Scientist: The target is a DUF7149 domain-containing protein from Staphylococcus pseudintermedius: MMSKEKLNTKAFQEIIAYYLNERLIYKNLEIKKVIITNGLSWFIIEAKEIEKYFFKNKNLIDLVTKFYNNQLSSNKTDFLYSEVIAPEIDKSIEKGITIAHFDLRHALKQGDKIEIKKII

The starting antibody Fv, numbered sequentially along each chain, is: VH: QVQLVQSGAEVKKPGASVKVSCKASGYTLDSQALSWVRQAPGQGIEWMGWIYPDVGYPNYAQKVQGRVTMTTDRSTSTAYMDLRSLRSDDTAVYYCARRSGYDERTGYYSDSLDVWGQGTTVTVSS VL: DVVMTQSPLSLPVTLGQPASISCRSSQSLSGSNGYAYLNWFQQRPGQSPRRLIYKLSNRASGVPDRFSGSGSGTDFTLKISRVEAEDVGFYYCMQTLDTPYTFGGGTKVEIK

Predicted starting complex, target first:
């Protein structure tokens, strides 16, 4: 469960992997944000932040591309998440990747209008 | 106990190739990356690259790109480093070293080298 | 590539006295969480390197508490609070922020 105290979760790893697959394999440039949520607590990462912190690493990009093109000797997604993406998430957090956090309970109590863009 | 056991010393002539083996015991050579480093006589340590054993994907340092091949044989839990077109300045002790993974103390992936082989001396002389 | 510079190159010490080894990186290794991608290794004569410190200040299993790591940004220090005879050998810092992983040039610790 993603929280302010523990950001590098499987959900974060999965959504980064999803973004990279869309970007690298399907050439999808239309994703503007990714969202991790349990319905009340929302974590939002701009695509520009993902591009900034993940695409400078040529070896990461090459490895992920080969993974999704079935050019490696294994297709296990748990390898991709835990050995490849998770260490890069740690580095991105330490380098200052911006992750917006909203608690919907506070926003609803204030009468705020919240627009949610879900990227799947 | 976790160990990395390397093949024995090699003496080669310039232009030849050498293939060093690194056998893992006490754990499965599968998910954690395995680095190769070398140490020339009286010199510091140079990282040569790593391989992810379960997917067979290597990442080579630029200095050795084009001359090195890193492979694994998961059935024997053994990694290999093949260095070609040897020169006298390739004379060194070659080590394999395992990349550490998730560390519960820090809550982070540490990316350190936690287990080292005993080293393999490669001498390149004419 | 991240360049790692160690000093001193040679450190003669008296048994029971403290020793200090400096390591400087060409780029910041510190993050927002107070850790750094900086490691220390010990290589005793005739042996392979062994890990002493990882992620700035964390002692590896079996490493005595007389070894400590500290620093931030680009400046890092390994301290031995009371040098023992078994501490003779070479010490190396290593960064793991970016590939290629790079090592300092080493510091030889020897007893006076």
């Amino acid at each position: 469960m993603m929280s302010k105290e523990k950001l590098n979760t499987k959900a974060f790893q999965e959504i980064i992997a999803y973004y990279l697959n869309e970007r690298l394999i399907y050439k999808n440039l239309e994703i503007k944000k990714v969202i991790i949520t349990n319905g009340l607590s929302w974590f939002i990462i701009e695509a520009k932040e993902i591009e900034k912190y993940f695409f400078k690493n040529k070896n990461l990009i090459d490895l992920v591309t080969k993974f999704y093109n079935n050019q490696l000797s294994s297709n296990k997604t748990d390898f991709l998440y835990s050995e490849v993406i998770a260490p890069e998430i740690d580095k991105s957090i330490e380098k200052g990747i911006t992750i917006a956090h909203f608690d919907l309970r506070h926003a609803l109590k204030q009468g705020d209008k919240i627009e949610i863009k879900k990227i799947i | 106990q976790v160990q990395l056991v390397q093949s024995g010393a090699e003496v080669k002539k310039p232009g030849a190739s050498v293939k060093v083996s690194c056998k893992a015991s006490g754990y499965t050579l599968d998910s954690q990356a395995l680095s190769w480093v070398r140490q020339a006589p009286g010199q510091g340590i140079e990282w040569m690259g790593w391989i992810y054993p379960d997917v067979g994907y290597p990442n080579y340092a630029q200095k050795v790109q084009g001359r090195v091949t890193m492979t694994t044989d998961r059935s024997t839990s053994t990694a290999y480093m093949d260095l070609r077109s040897l020169r006298s300045d390739d004379t060194a002790v070659y080590y394999c070293a395992r990349r550490s993974g998730y560390d519960e103390r820090t809550g982070y992936y540490s990316d350190s080298l936690d287990v080292w082989g005993q080293g393999t001396t490669v001498t390149v002389s004419s | 590539d991240v360049v790692m510079t160690q000093s001193p190159l040679s450190l003669p010490v008296t048994l029971g006295q403290p020793a200090s080894i400096s390591c400087r990186s060409s780029q910041s290794l510190s993050g927002s969480n107070g850790y750094a991608y900086l490691n220390w290794f010990q290589q005793r004569p005739g042996q392979s390197p062994r890990r002493l410190i990882y992620k700035l200040s964390n002692r590896a299993s079996g490493v005595p508490d007389r070894f400590s790591g500290s620093g931030s940004g680009t400046d890092f220090t390994l301290k031995i609070s009371r040098v023992e005879a078994e501490d003779v050998g070479f010490y190396y810092c290593m960064q793991t922020l970016d590939t290629p992983y790079t090592f300092g040039g080493g510091t030889k610790v020897e007893i006076k």

Colleague: Every structure and binding effect here is computed, not measured in a laboratory.

Scientist: In the first round, does heavy-chain Tyr57→His outperform the starting design?

Colleague: No, its predicted binding is far worse. This CDR-H2 tyrosine hydrogen-bonds to target Asp62 and lies against Asp62, Leu63, Lys66 and Leu72. With histidine, no reliable complex emerges. The smaller, more polar ring probably covers that patch poorly.

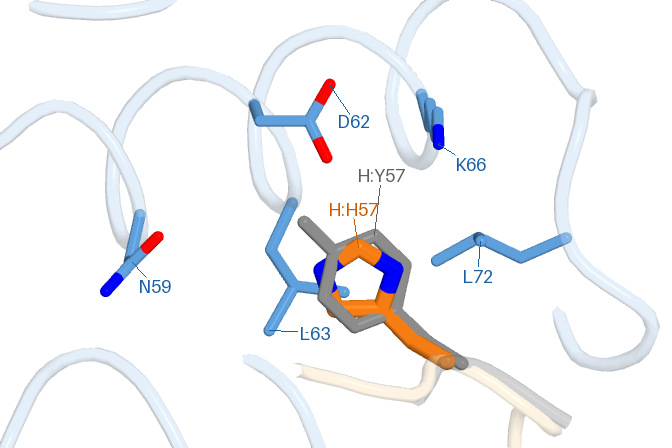
Heavy-chain Tyr57→His, with the old side chain gray, the new one orange, and target residues including Asp62, Leu63 and Leu72 blue. The close-ups each come from a single predicted structure, whose polar contacts are dashed; some don't hold up in repeat predictions, and the text doesn't count them.

Scientist: Would heavy-chain Val55→Leu and Asp111→Gly with light-chain Asp98→Ser hurt the grip?

Colleague: Yes, modelled binding weakens sharply, and the docking becomes uncertain. Heavy-chain Val55 fits against target Leu72, Ser74 and Phe79, while heavy-chain Asp111 and light-chain Asp98 form salt bridges with target Lys91 and Lys95, respectively. Removing both charges could be costly, as could crowding by leucine.

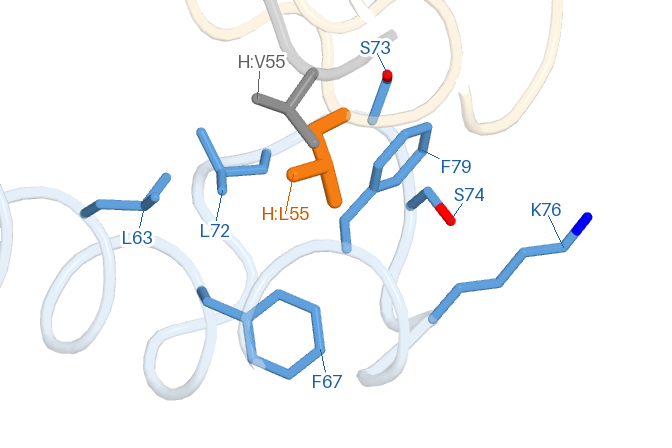
Heavy-chain Val55→Leu beside target Leu72, Ser73, Ser74 and Phe79.

Scientist: Are heavy-chain Asp54→Lys and Asp111→Tyr with light-chain Asn33→Ala an improvement?

Colleague: No, a large predicted regression, without a dependable binding arrangement. Originally, heavy-chain Asp54 has a backbone hydrogen bond with target Ser73, and light-chain Asn33 only grazes target Glu94. Tyrosine cannot keep the salt bridge to target Lys91, but this round cannot apportion blame.

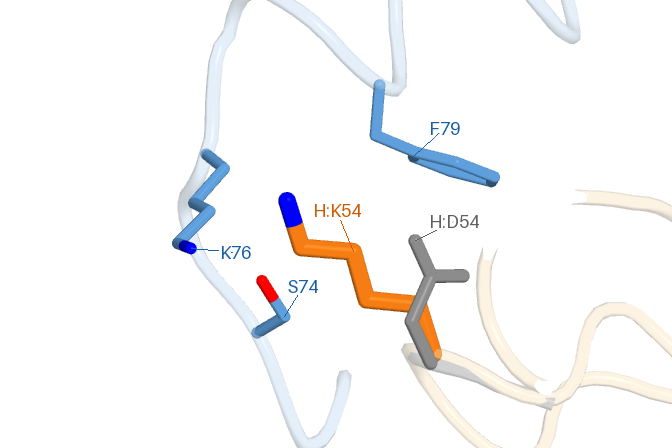
Heavy-chain Asp54→Lys, laid onto the earlier pose, near target Ser74, Lys76 and Phe79.

Scientist: Does heavy-chain Gly56→Asp outperform the running best?

Colleague: No, they are predicted to perform alike, so the starting design stays. Either residue just brushes target Ser73. Light-chain Tyr37 gains a hydrogen bond to the target Lys91 backbone, while heavy-chain Val55 loses its backbone-to-backbone bond with target Ser73 and heavy-chain Tyr57 leaves target Lys66. These shifts may cancel.

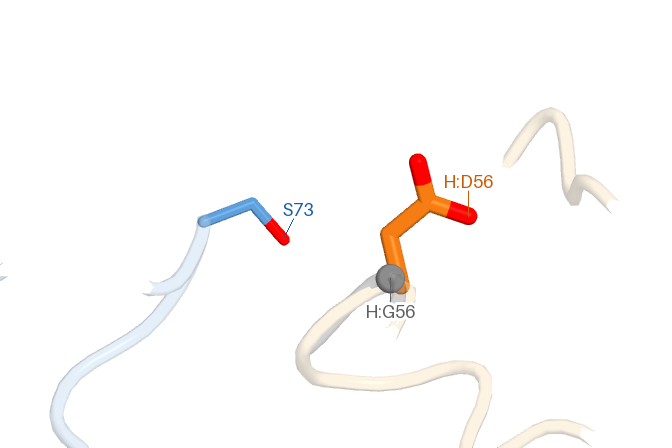
Heavy-chain Gly56→Asp beside target Ser73.

Scientist: Would light-chain Asn33→Ala alone hurt binding?

Colleague: No, predicted binding improves, and this becomes the running best. Alanine, like asparagine, makes only glancing contact with target Glu94, so the contacts do not explain the gain.

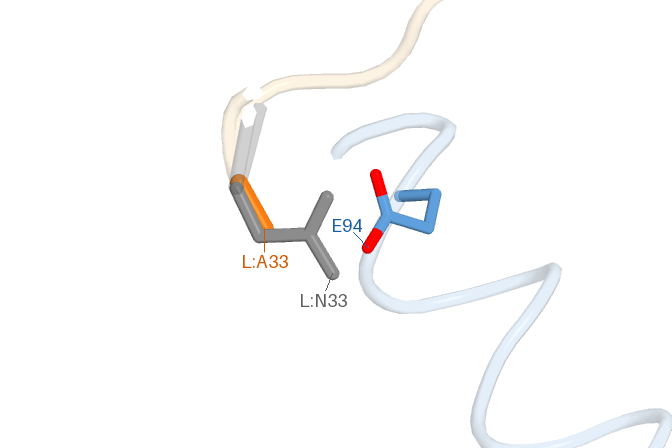
Light-chain Asn33→Ala near target Glu94.

Scientist: Is adding heavy-chain Tyr57→Phe with light-chain Gly34→Pro and Leu97→Lys an improvement?

Colleague: No, computed binding is much worse. Phenylalanine keeps the packing but lacks the hydroxyl that bonds to target Asp62. Lysine gives up leucine's contact with target Lys95, perhaps through charge repulsion. Proline, like glycine, has no lasting contact, though it could reshape its loop. Light-chain Thr96 also loses its backbone bond with target Lys91, and new light-chain contacts with target Glu94 evidently do not compensate.

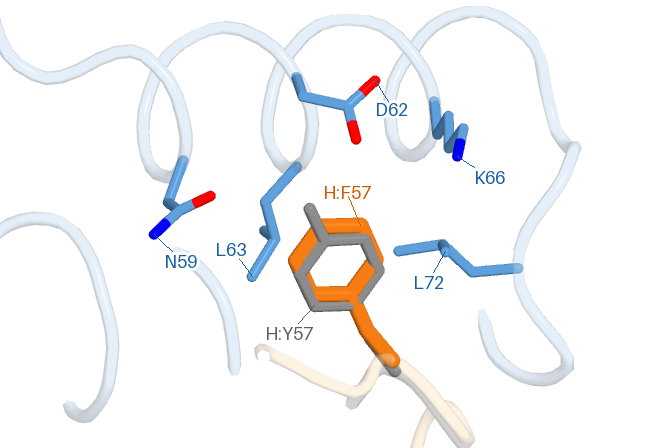
Heavy-chain Tyr57→Phe among target Asp62, Leu63, Lys66 and Leu72.

Scientist: Do heavy-chain Tyr57→Ile, Asn59→Thr and Tyr109→Asn together outperform the running best?

Colleague: No, they fall far behind in the predictions, with no convincing placement. Besides the Tyr57 contacts, they put at risk heavy-chain Asn59's hydrogen bond to the target's own Asn59, and heavy-chain Tyr109's packing against target Ala86, Pro87 and Asp90. Losing both aromatic rings plausibly removes too much contact surface.

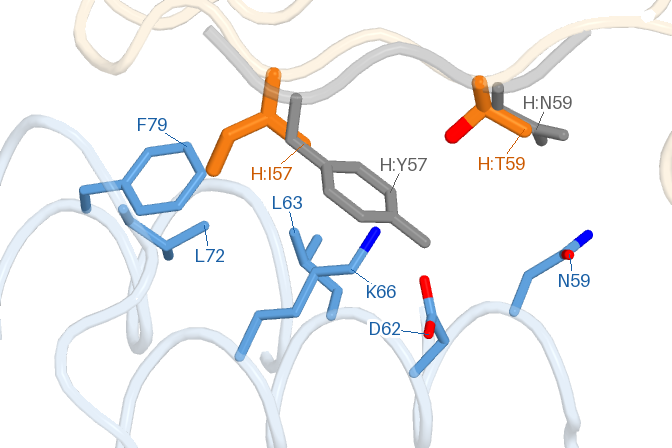
Heavy-chain Tyr57→Ile and Asn59→Thr near target Asn59, Asp62 and Leu63.

Scientist: Would heavy-chain Ser31→Asp loosen the grip?

Colleague: Yes, it is expected to weaken binding. Serine rests against target Glu83, and aspartate touches Phe79 as well. Meanwhile, heavy-chain Asp54 trades its backbone bond with target Ser73 for a hydrogen bond to Ser74. In this setting, an extra acid near target Glu83 may be unwelcome.

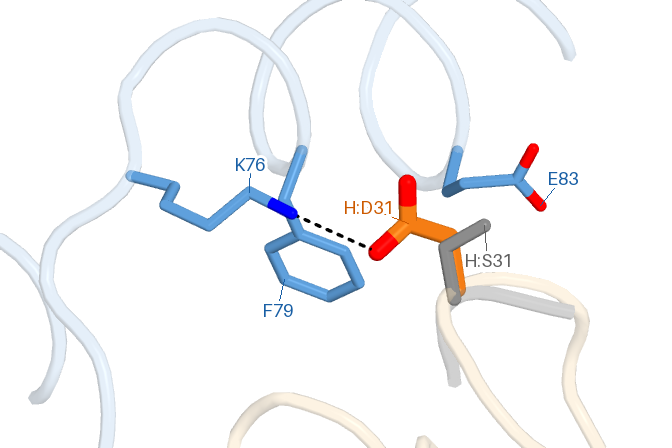
Heavy-chain Ser31→Asp near target Lys76, Phe79 and Glu83.

Scientist: Does heavy-chain Asp54→Met represent an improvement?

Colleague: Yes, a predicted improvement, and it is carried forward. The backbone bond with target Ser73 gives way to packing against Ser74 and Phe79. Light-chain Ser32 also reaches target Ile120, while heavy-chain Ser31 and Tyr57 lose packing with target Glu83 and Lys66, respectively. An uncharged side chain may suit the surroundings of that phenylalanine better than an acid.

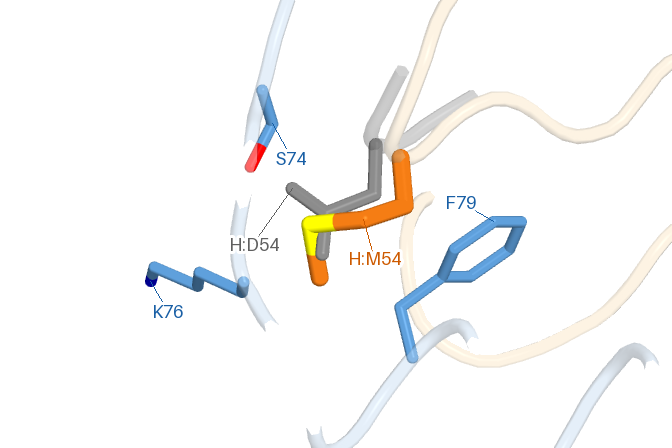
Heavy-chain Asp54→Met beside target Ser74, Lys76 and Phe79.

Scientist: Does light-chain Asp98→Lys outperform the running best?

Colleague: No, it is predicted to underperform badly. The salt bridge with target Lys95 disappears, and the new lysine finds no stable partner, probably because like charges repel. Other contacts go too, including heavy-chain Asp111's packing against target Lys91.

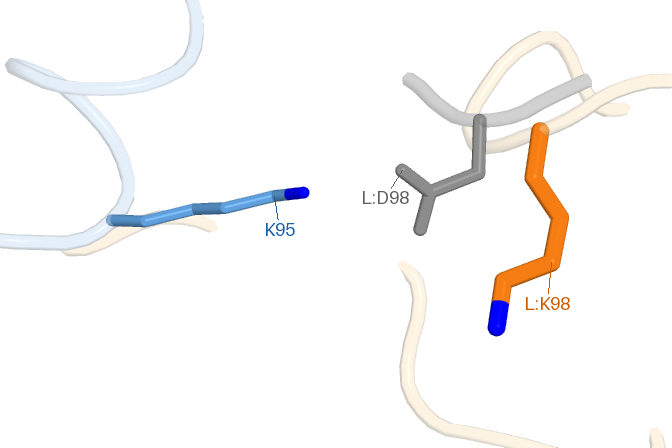
Light-chain Asp98→Lys near target Lys95.

Scientist: Would heavy-chain Val55→Ser and Asn59→Leu with light-chain Asp98→Phe hurt binding?

Colleague: Yes, severely in the model, which cannot place the antibody with confidence. Serine lacks valine's nonpolar bulk, leucine cannot make asparagine's hydrogen bond to target Asn59, and phenylalanine cannot form the salt bridge to target Lys95. Any of these might contribute.

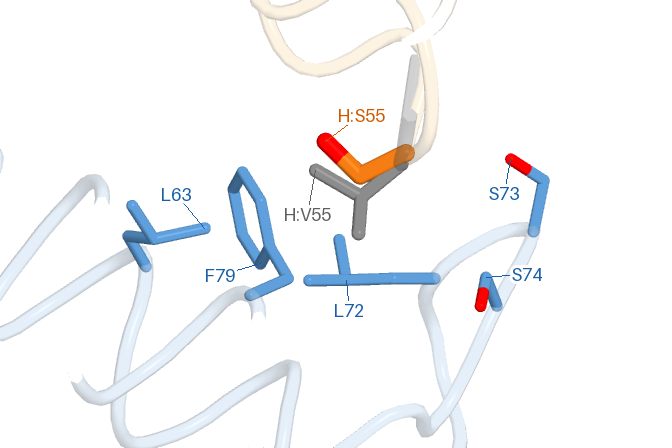
Heavy-chain Val55→Ser, laid onto the earlier pose, beside target Leu72, Ser73 and Phe79.

Scientist: Is light-chain Ser32→Lys an improvement?

Colleague: No, predicted binding is neither better nor worse, so serine stays. Packing against target Ile120 is exchanged for a backbone hydrogen bond with Glu94. Elsewhere, packing returns at target Glu83 and Lys66, while Lys91 loses packing but gains a hydrogen bond. It looks like an even trade.

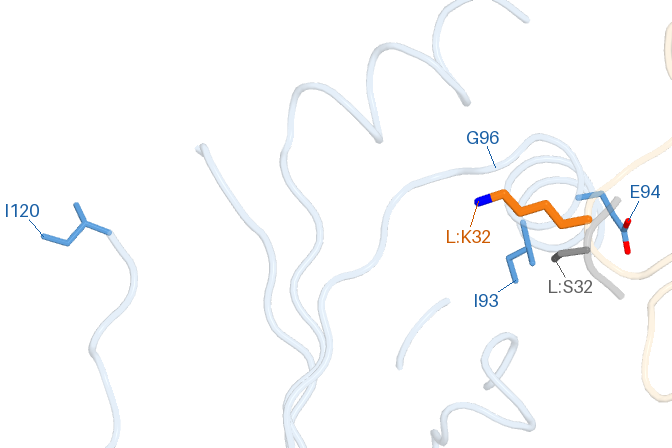
Light-chain Ser32→Lys near target Glu94 and Ile120.

Scientist: Does heavy-chain Val55→Asp outperform the running best?

Colleague: No, modelled binding is far poorer, with no trustworthy complex. Valine nestles against target Leu72, Ser74 and Phe79 while its backbone pairs with Ser73. Burying a charge in that largely nonpolar spot is probably expensive.

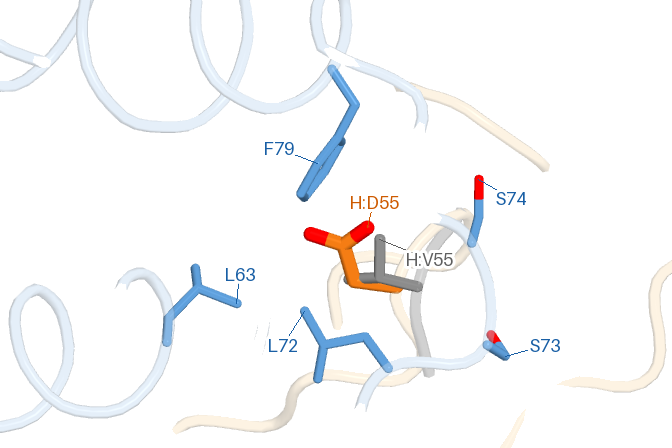
Heavy-chain Val55→Asp, laid onto the earlier pose, among target Leu72, Ser73, Ser74 and Phe79.

Scientist: Would heavy-chain Ser31→Asp and Gln32→Ala with light-chain Thr96→Ser hurt the grip?

Colleague: No, they are predicted to strengthen it, and all three join the running best. Both heavy-chain positions only skim target Glu83, before and after. Light-chain Ser96 keeps the backbone bond with target Lys91 and light-chain Leu97 gains one, while light-chain Ser32 leaves target Ile120. The added bond may help, but no single substitution earns the credit. Since Ser31→Asp alone was unfavorable earlier, its cost appears to depend on context or be outweighed here.

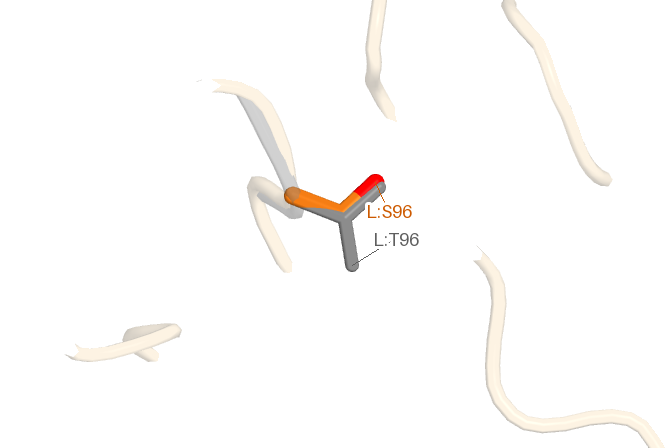
Light-chain Thr96→Ser, with no target residue close enough to draw.

Scientist: Are heavy-chain Asp30→Arg, Met54→Ser and Tyr108→Thr an improvement?

Colleague: No, computed binding is about the same, and they are not kept. Neither residue at position 30 holds a contact. Serine gives up methionine's packing against target Ser74, Lys76 and Phe79, and threonine scarcely reaches target Asp90, where tyrosine rested. This hints that the earlier gain at position 54 owes something to removing the acid.

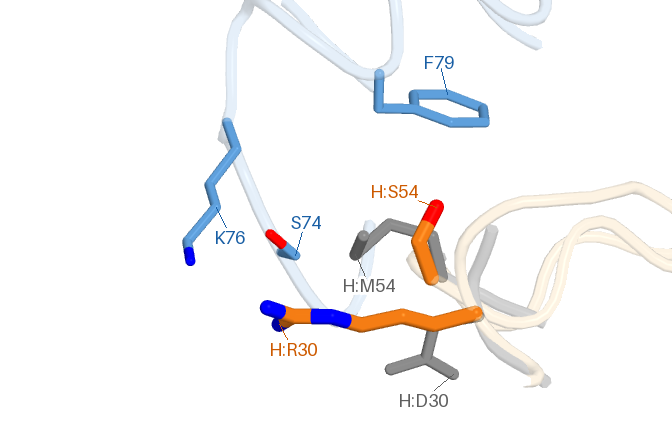
Heavy-chain Met54→Ser and Asp30→Arg with target Ser74, Lys76 and Phe79.

Scientist: Does heavy-chain Asp111→Tyr alone outperform the running best?

Colleague: No, its predicted binding is far weaker. Tyrosine hydrogen-bonds to target Asp90 and the Ala86 backbone and lies against Pro87 and Asp90, but the Lys91 salt bridge is gone. Heavy-chain Tyr109 also loses its hold on target Pro87 and Asp90, suggesting that the new ring displaces its neighbor.

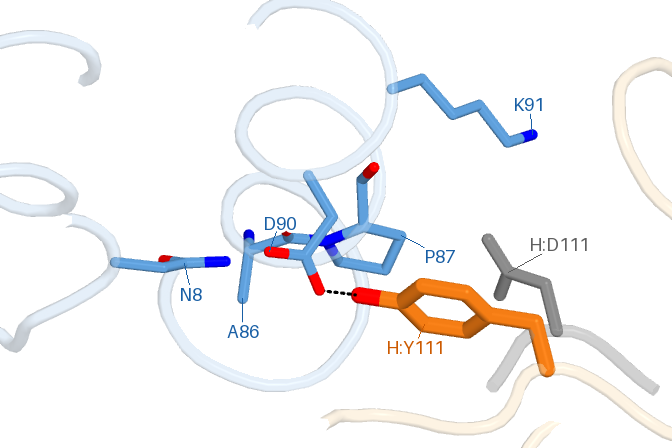
Heavy-chain Asp111→Tyr among target Ala86, Pro87, Asp90 and Lys91.

Scientist: Which design is best overall?

Colleague: The one carrying heavy-chain Ser31→Asp, Gln32→Ala and Asp54→Met with light-chain Asn33→Ala and Thr96→Ser. Its interface is confidently modelled, and its predicted binding is far better than the starting design's. Its sequence is: VH: QVQLVQSGAEVKKPGASVKVSCKASGYTLDDAALSWVRQAPGQGIEWMGWIYPMVGYPNYAQKVQGRVTMTTDRSTSTAYMDLRSLRSDDTAVYYCARRSGYDERTGYYSDSLDVWGQGTTVTVSS VL: DVVMTQSPLSLPVTLGQPASISCRSSQSLSGSAGYAYLNWFQQRPGQSPRRLIYKLSNRASGVPDRFSGSGSGTDFTLKISRVEAEDVGFYYCMQSLDTPYTFGGGTKVEIK

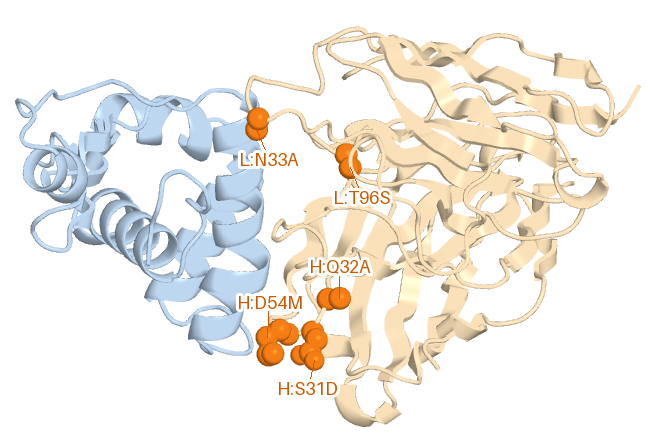
The whole final complex, with the target pale blue, the binder pale orange and side chains that differ from the start as orange spheres.

Scientist: What does this target want from a binder?

Colleague: The predictions favor a CDR-H2 that covers target Leu63, Leu72 and Phe79 with heavy-chain Tyr52, a compact nonpolar Val55, and Tyr57, whose hydroxyl reaches target Asp62. An uncharged residue appears to suit heavy-chain position 54. They also favor acids at heavy-chain 111 and light-chain 98, facing target Lys91 and Lys95, with room for heavy-chain Tyr109 against target Pro87 and Asp90. At the edge, alanine is preferred to asparagine at light-chain 33.

They argue against an acid at heavy-chain 55, histidine at heavy-chain 57, a positive charge at light-chain 98, and exchanging the heavy-chain Asp111 salt bridge for a bulky ring, even one that makes new contacts.